Designing a nanobody against a Deinococcus DUF5666 domain-containing protein

Target, the DUF5666 domain-containing protein: MLCAALLALSPVAQASTPQPITLKLLREGVLLSGTLKLSRSDELLGVWSSAGRARLMRCEPRCKVVSSLPVPGTLTVGPDARARVVLGGTFKVGQRVGLVFRLKNSQILSVQAVVTR

Starting nanobody binder, numbered sequentially: QVQLQESGGGLVQAGGSLRLSCAASGSTFKFNEMGWYRQAPGKQRELVAHSIGFDDKEYADSVKGRFTISRDNAKNTVYLQMNSLKPEDTAVYYCNAVRLSNSKKNQEYWGQGTQVTVSS

Folding the sequences together gives this model.
Amino acid sequence: MLCAALLALSPVAQASTPQPITLKLLREGVLLSGTLKLSRSDELLGVWSSAGRARLMRCEPRCKVVSSLPVPGTLTVGPDARARVVLGGTFKVGQRVGLVFRLKNSQILSVQAVVTR
Amino acid sequence: QVQLQESGGGLVQAGGSLRLSCAASGSTFKFNEMGWYRQAPGKQRELVAHSIGFDDKEYADSVKGRFTISRDNAKNTVYLQMNSLKPEDTAVYYCNAVRLSNSKKNQEYWGQGTQVTVSS
């Protein structure tokens, strides 16, 4: 019997998104699309896949790479949002991609996202 | 099968140092992230340091300049060098490791924890 199973009973504060996160295909990468909803305000420090770290951007209206994105309860990302998250690399429509979201004050948030047109 | 085994915890005087180690056994693959969390009595578990993407290191504000994370990917081992320890660093320190998957659910593992106690 593994002692680690007993430690897994520790409470973990976790948020869920009301909408699935999807990845819109770009010429040389993917753009995250969806809404991150947290039970508390926090700060998104990064998003990673097996292919590497995503770029975080703020667009007002020009996009600039930033080191973090505020999540005042919610953060919407996507092609029409003020915040964008772009992951470089080669992807195919229908591909599943594991992602980890690193938050400043919370444990990681791990999701699976599908690449769409 | 995958187990994370922490070592290096113990009792130390304020101002002292400890080095924590966490080795992953039972895995033939490398993790995308390895890191350290801690939990003091009555508090939520908090990030201390993590190494992700092999090049990125991040630290909680309360430990910057005092703690250093390092990683030996060939051994699937992560280290936490803790210098200038303070009584507020007293906590159970947990090792964490994550493997991202492009076909299955992501795999996340936690160690059982190692106690660090810093006395005044």

All structures and binding outcomes here are predictions, with no measurements behind them.

1. Problem: What do G53→W and E58→K in CDR2 do together with K105→I in CDR3? Solution: Predicted affinity falls sharply, and the mutant cannot be placed reliably. Binder G53 and K105 make little or no contact in the template, but E58 forms a salt bridge with target R53. Lysine there may repel the arginine, though the mutations are not separated.

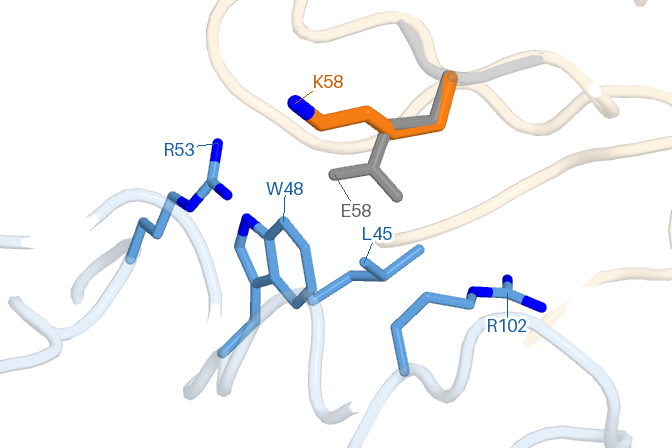
E58→K overlaid on the template pose, with the old side chain gray, the new one orange and target L45, W48, R53 and R102 blue. In every panel, a dashed line is a polar contact in that particular model; only those that persist from model to model count as bonds in the text.

2. Problem: How does E58→D fare alone? Solution: Predicted binding is essentially unchanged. The shorter acid trades a salt bridge with target R53 for packing and a salt bridge with target R102, apparently an even exchange. The starting design remains the template.

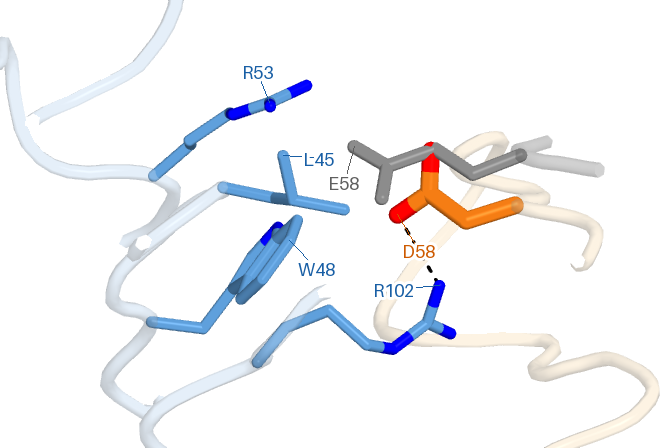
E58→D beside target L45, W48, R53 and R102.

3. Problem: What follows from S101→N and N106→V in CDR3? Solution: Predicted affinity is far lower, with no dependable pose. In the template, the S101 backbone hydrogen-bonds to target G98 and Q112, while N106 bonds to target Q112 and the V111 backbone. Valine's side chain cannot form such bonds, but either mutation could be responsible.

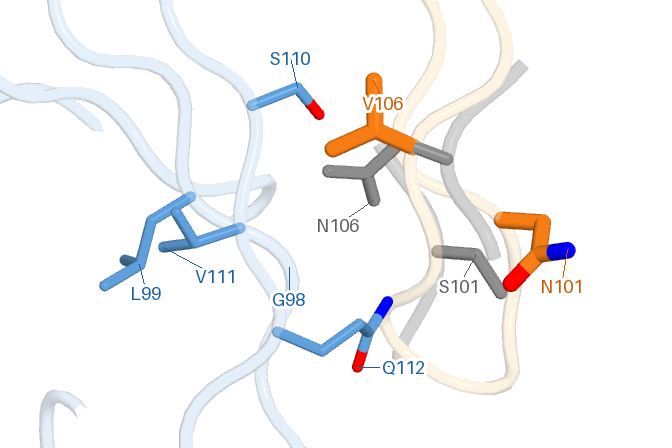
N106→V and S101→N on the template pose, near target G98, V111 and Q112.

4. Problem: What if N32→Q in CDR1 accompanies N106→R? Solution: Predicted binding is greatly reduced, and no clear complex emerges. Binder N32 only grazes target S49 and S50. Arginine may be too long to reproduce the bonds from N106 to target V111 and Q112, although its effect is not isolated.

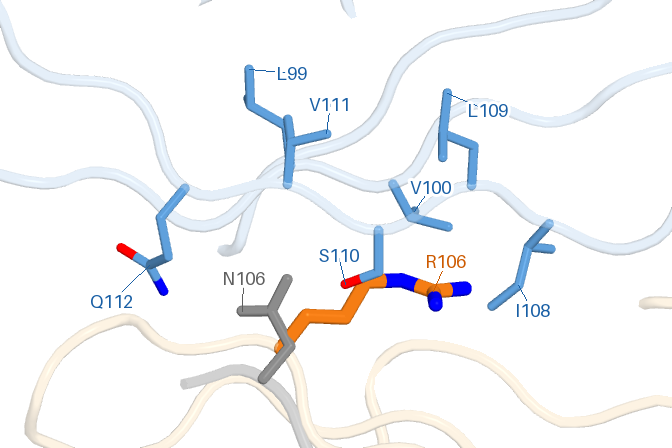
N106→R on the template pose, near target L99, S110, V111 and Q112.

5. Problem: How do I52→V in CDR2 and L100→D and N102→S in CDR3 act together? Solution: They are expected to hurt badly, leaving the pose uncertain. Template I52 rests against target W48, L100 against target S49, G98, L99 and V100, and N102 hydrogen-bonds to target S50 and G98. Burying a charge at 100 could be costly, as could shortening the other two.

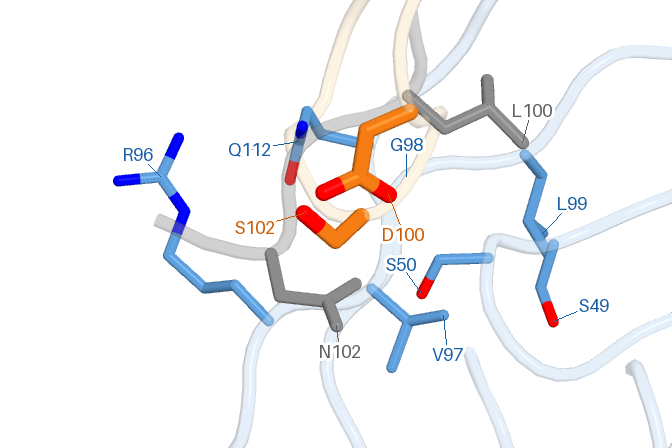
L100→D and N102→S on the template pose, near target S49, S50, G98 and L99.

6. Problem: What is the effect of F54→D in CDR2? Solution: Predicted affinity rises, and this mutant becomes the template. Neither residue touches the target consistently, and binder N106 loses its hydrogen bond to target Q112, so the contacts do not explain the gain.

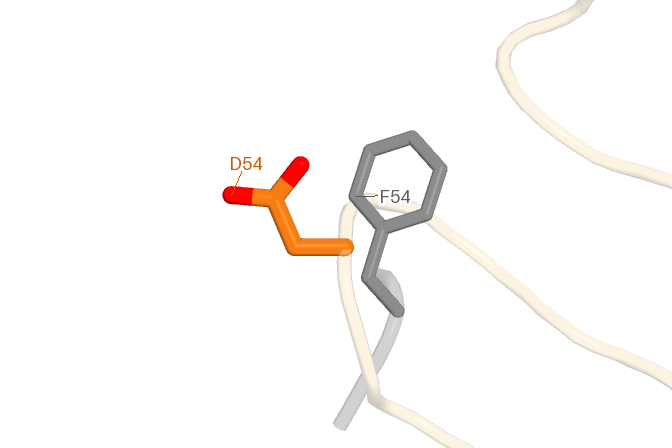
F54→D, with no target residue close enough to draw.

7. Problem: What does S101→W do in CDR3? Solution: Predicted affinity decreases steeply, and the mutant has no trustworthy placement. Serine bonds to target Q112 through its backbone, so a bulky indole plausibly keeps this part of the loop from settling against the target strand.

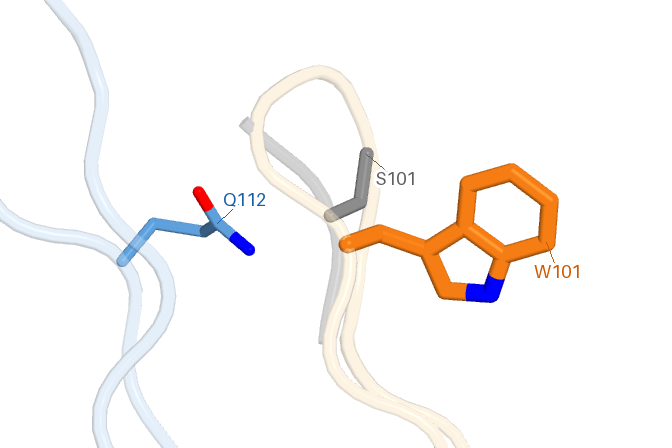
S101→W beside target Q112.

8. Problem: How does a mutant with I52→Y and D56→W in CDR2, plus N106→V, compare? Solution: Its predicted affinity is much lower, and its pose is unresolved. Template I52 and D56 both lie against target W48, with D56 hydrogen-bonding to it, while N106 bonds to the target V111 backbone. Crowding and lost polar groups are both possible causes.

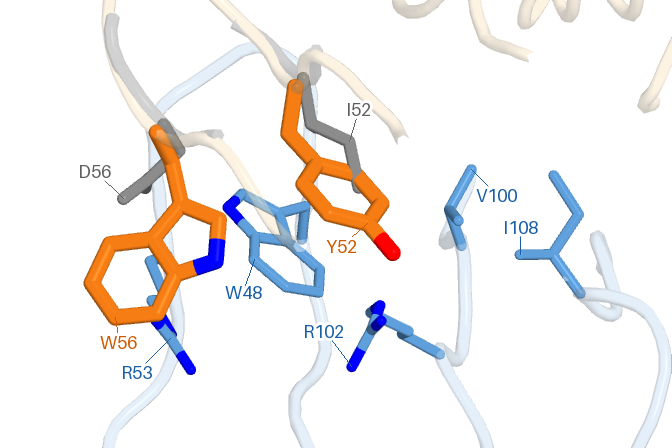
D56→W and I52→Y on the template pose, near target W48, R53 and R102.

9. Problem: What comes of pairing E58→D with K105→E? Solution: Predicted binding is about the same, so neither is kept. The salt bridge from position 58 again moves from target R53 to R102, while binder E105 merely brushes target R96 and Q112. Contacts gained and lost elsewhere bring no clear net benefit.

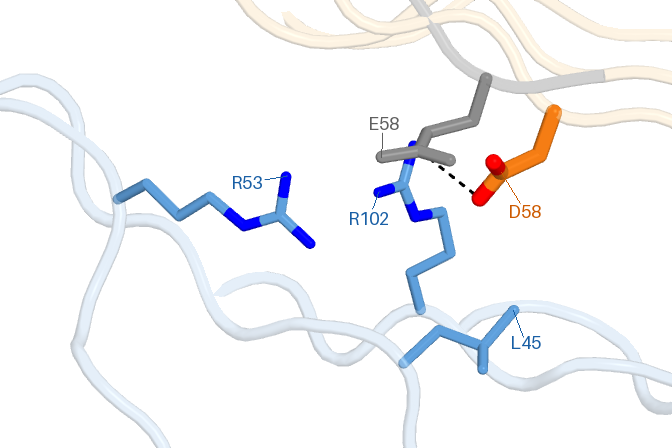
E58→D near target L45, R53 and R102.

10. Problem: What comes of pairing E58→D with I52→F? Solution: Predicted binding is improved, and both enter the template. F52 keeps the packing against target W48, D58 pairs with target R102, and framework Q39 gains a bond to the target S10 backbone. An aromatic ring may suit tryptophan, and E58→D alone is neutral in mutant 2, but I52→F is not tested separately.

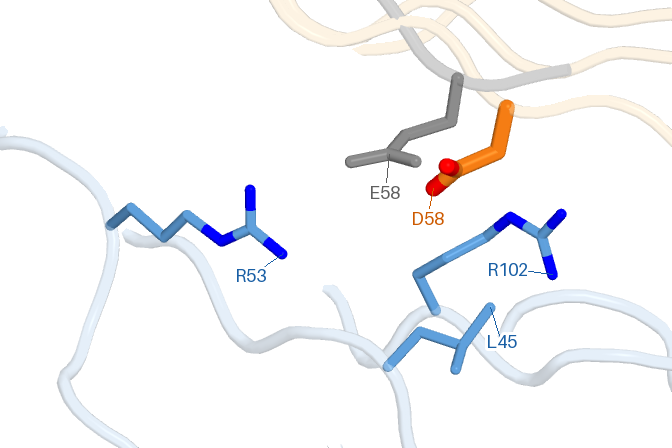
E58→D with target L45, R53 and R102.

11. Problem: How does L100→Q in CDR3 affect the design? Solution: Predicted affinity falls a long way, with no convincing pose. Leucine nestles against the target around L99 and V100. Glutamine is similar in size but polar, suggesting that this spot needs a hydrophobic side chain, which also fits mutant 5.

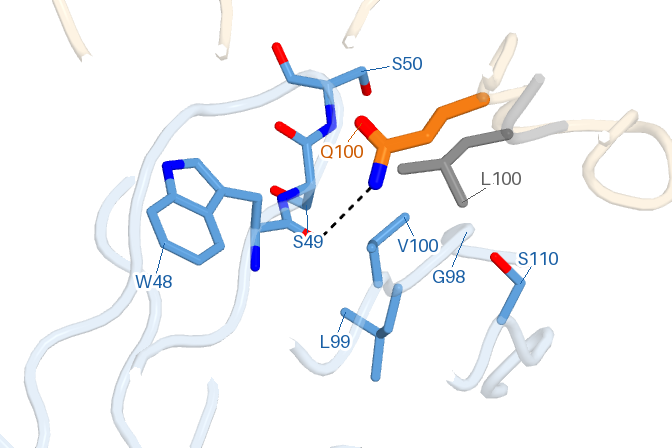
L100→Q among target W48, S49, G98, L99 and V100.

12. Problem: What happens with D56→I in CDR2? Solution: Predicted binding is strongly reduced. Isoleucine still leans on target W48 but loses the hydrogen bond to it and the salt bridge with target R53; binder Q39 also releases target S10. Packing alone seems unable to replace the carboxylate.

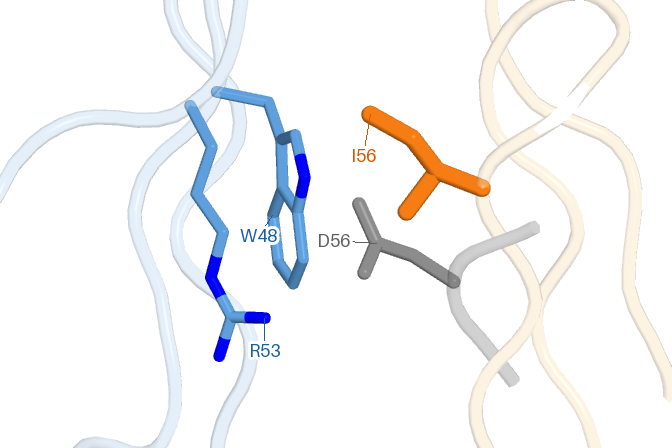
D56→I beside target W48 and R53.

13. Problem: What does N102→R in CDR3 bring? Solution: Predicted affinity is far lower. Asparagine hydrogen-bonds to the target G98 backbone, whereas arginine only skims target S50, Q95 and R96, and the bond from binder Q39 again disappears. Losing the G98 bond probably matters, and positive charge near target R96 may add to the cost.

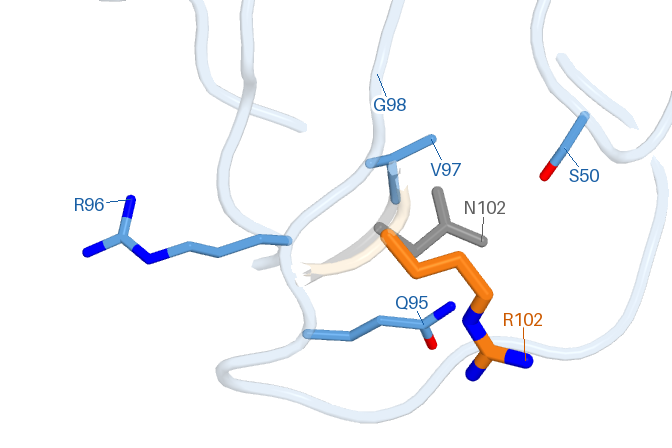
N102→R near target S50, Q95, R96 and G98.

14. Problem: How does N32→Q fare with K104→E and E108→L in CDR3? Solution: Predicted affinity increases, and all three join the template. Binder Q32 remains peripheral, and E104 keeps the backbone bond to target Q112. L108 lies against target I108 and S110, where glutamate makes little contact, and framework Y37 trades a bond to target I108 for one to target R102. Added hydrophobic packing and a better charge match to this arginine-rich site are both plausible, but no single mutation can be credited.

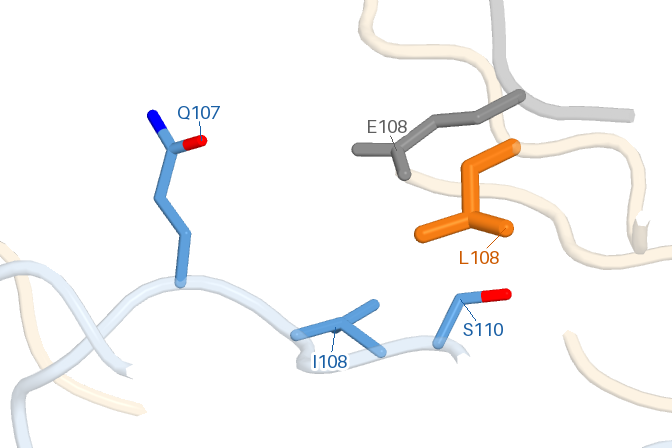
E108→L beside target Q107, I108 and S110.

15. Problem: What results from E33→I in CDR1, K57→I in CDR2 and K105→E? Solution: Predicted binding is reduced. Binder I33 still touches target W48 but cannot keep glutamate's salt bridge with target R102. Position 57 makes no lasting contact and 105 very little. The missing bridge is a reasonable suspect, though the mutations come together and other contacts also rearrange.

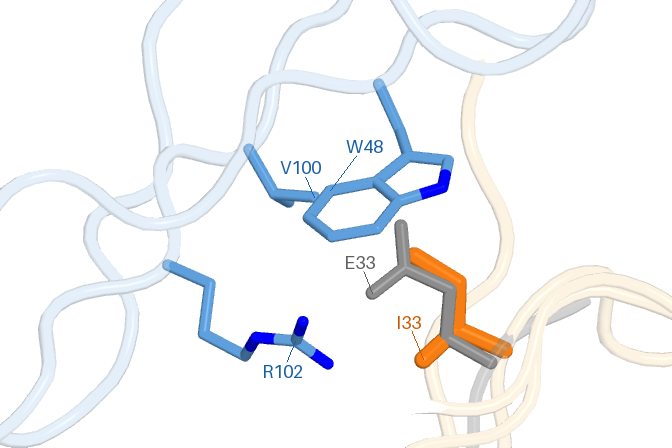
E33→I near target W48, V100 and R102.

16. Problem: What does V98→L do in CDR3? Solution: It is expected to hurt severely. Valine lightly touches target V100, R102 and I108; leucine presses against target W48 and I108, and the pose shifts. Some contacts form, but binder L47 loses its backbone bond to target K104, and binder H50 its packing against target W48. The extra bulk seems to displace the nanobody.

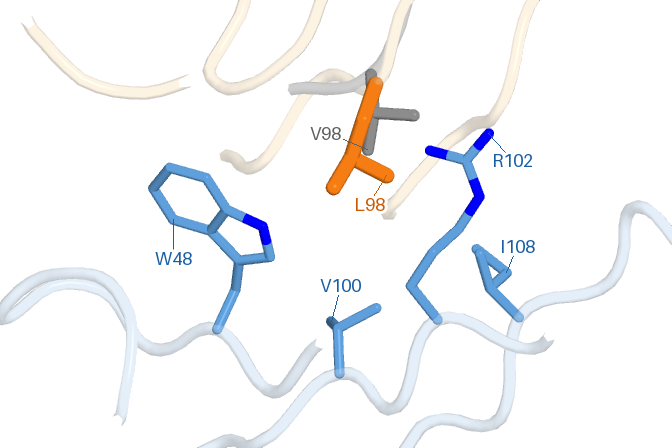
V98→L near target W48, V100, R102 and I108, with the template overlaid on the mutant's pose.

17. Problem: How does K57→T combine with N102→D and S103→T in CDR3? Solution: Predicted affinity decreases. Binder D102 retains the contacts with target R96, V97 and G98, and neither threonine engages the target steadily. Binder Y37 loses its bond to target R102, but other contacts appear, leaving no clear structural explanation.

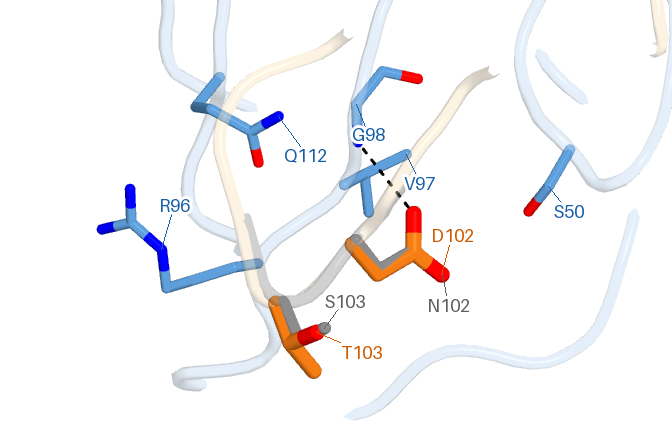
N102→D and S103→T near target S50, R96, V97 and G98.

18. Problem: What do N96→Y, L100→Q and K105→S, all in CDR3, produce? Solution: Predicted affinity is much lower, and no reliable complex results. Template N96 hydrogen-bonds to target R102, L100 fits against target W48, L99 and V100, and K105 hardly reaches the target. L100→Q could suffice, given mutant 11, so the effects of the other two remain unknown.

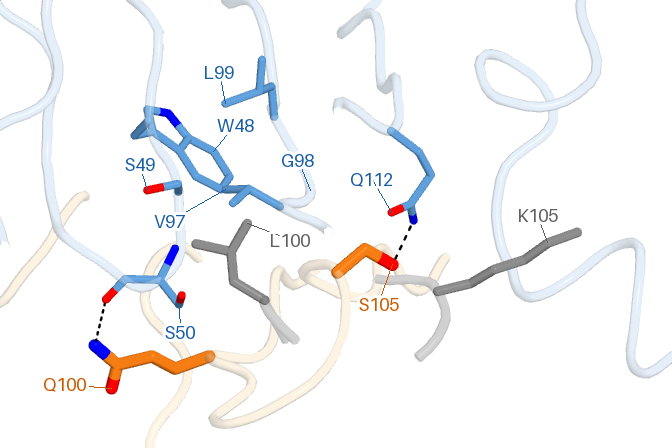
L100→Q and K105→S near target W48, S49, L99 and Q112.

The best design is mutant 14, carrying N32→Q, I52→F, F54→D, E58→D, K104→E and E108→L. Its predicted affinity is far higher than the starting nanobody's, and its interface is modelled with moderate confidence.

Final sequence: QVQLQESGGGLVQAGGSLRLSCAASGSTFKFQEMGWYRQAPGKQRELVAHSFGDDDKDYADSVKGRFTISRDNAKNTVYLQMNSLKPEDTAVYYCNAVRLSNSEKNQLYWGQGTQVTVSS

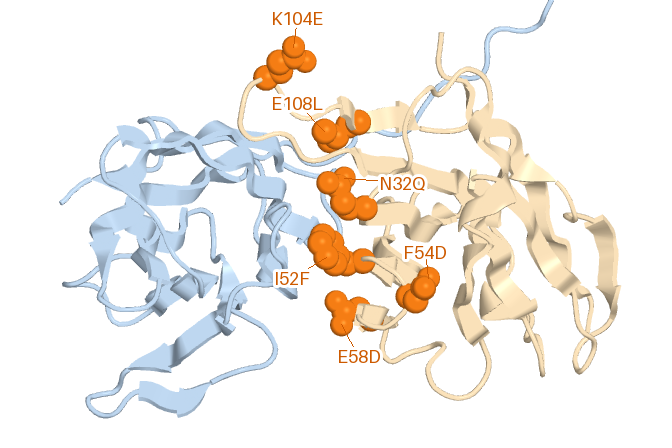
The final complex, with the target pale blue, the binder pale orange and side chains that differ from the start as orange spheres.

Against this target, the predictions favor acidic and aromatic side chains around target W48, R53 and R102. In the final model, binder D56 and D58 pair with target R53, and binder E33 with target R102, which also hydrogen-bonds to binder Y37, H50 and N96. Binder H50 and F52 lie against target W48.

In CDR3, they favor hydrophobic L100 against target W48, L99 and V100, a small residue at 101, and asparagines at 102 and 106 that bond to the backbone of the target's strands. Binder L108 and framework W110 cover target I108, although the benefit of L108, like that of F52, is not isolated. Aspartate is also favored over phenylalanine at binder position 54, for reasons the contacts do not reveal.

The predictions argue against a polar residue at binder position 100, removing the acid at 56, extra bulk at 98 or 101, and arginine at 102. Less directly, since the evidence comes from combined mutations, they also discourage giving up the acids at 33 and 58 or replacing N106.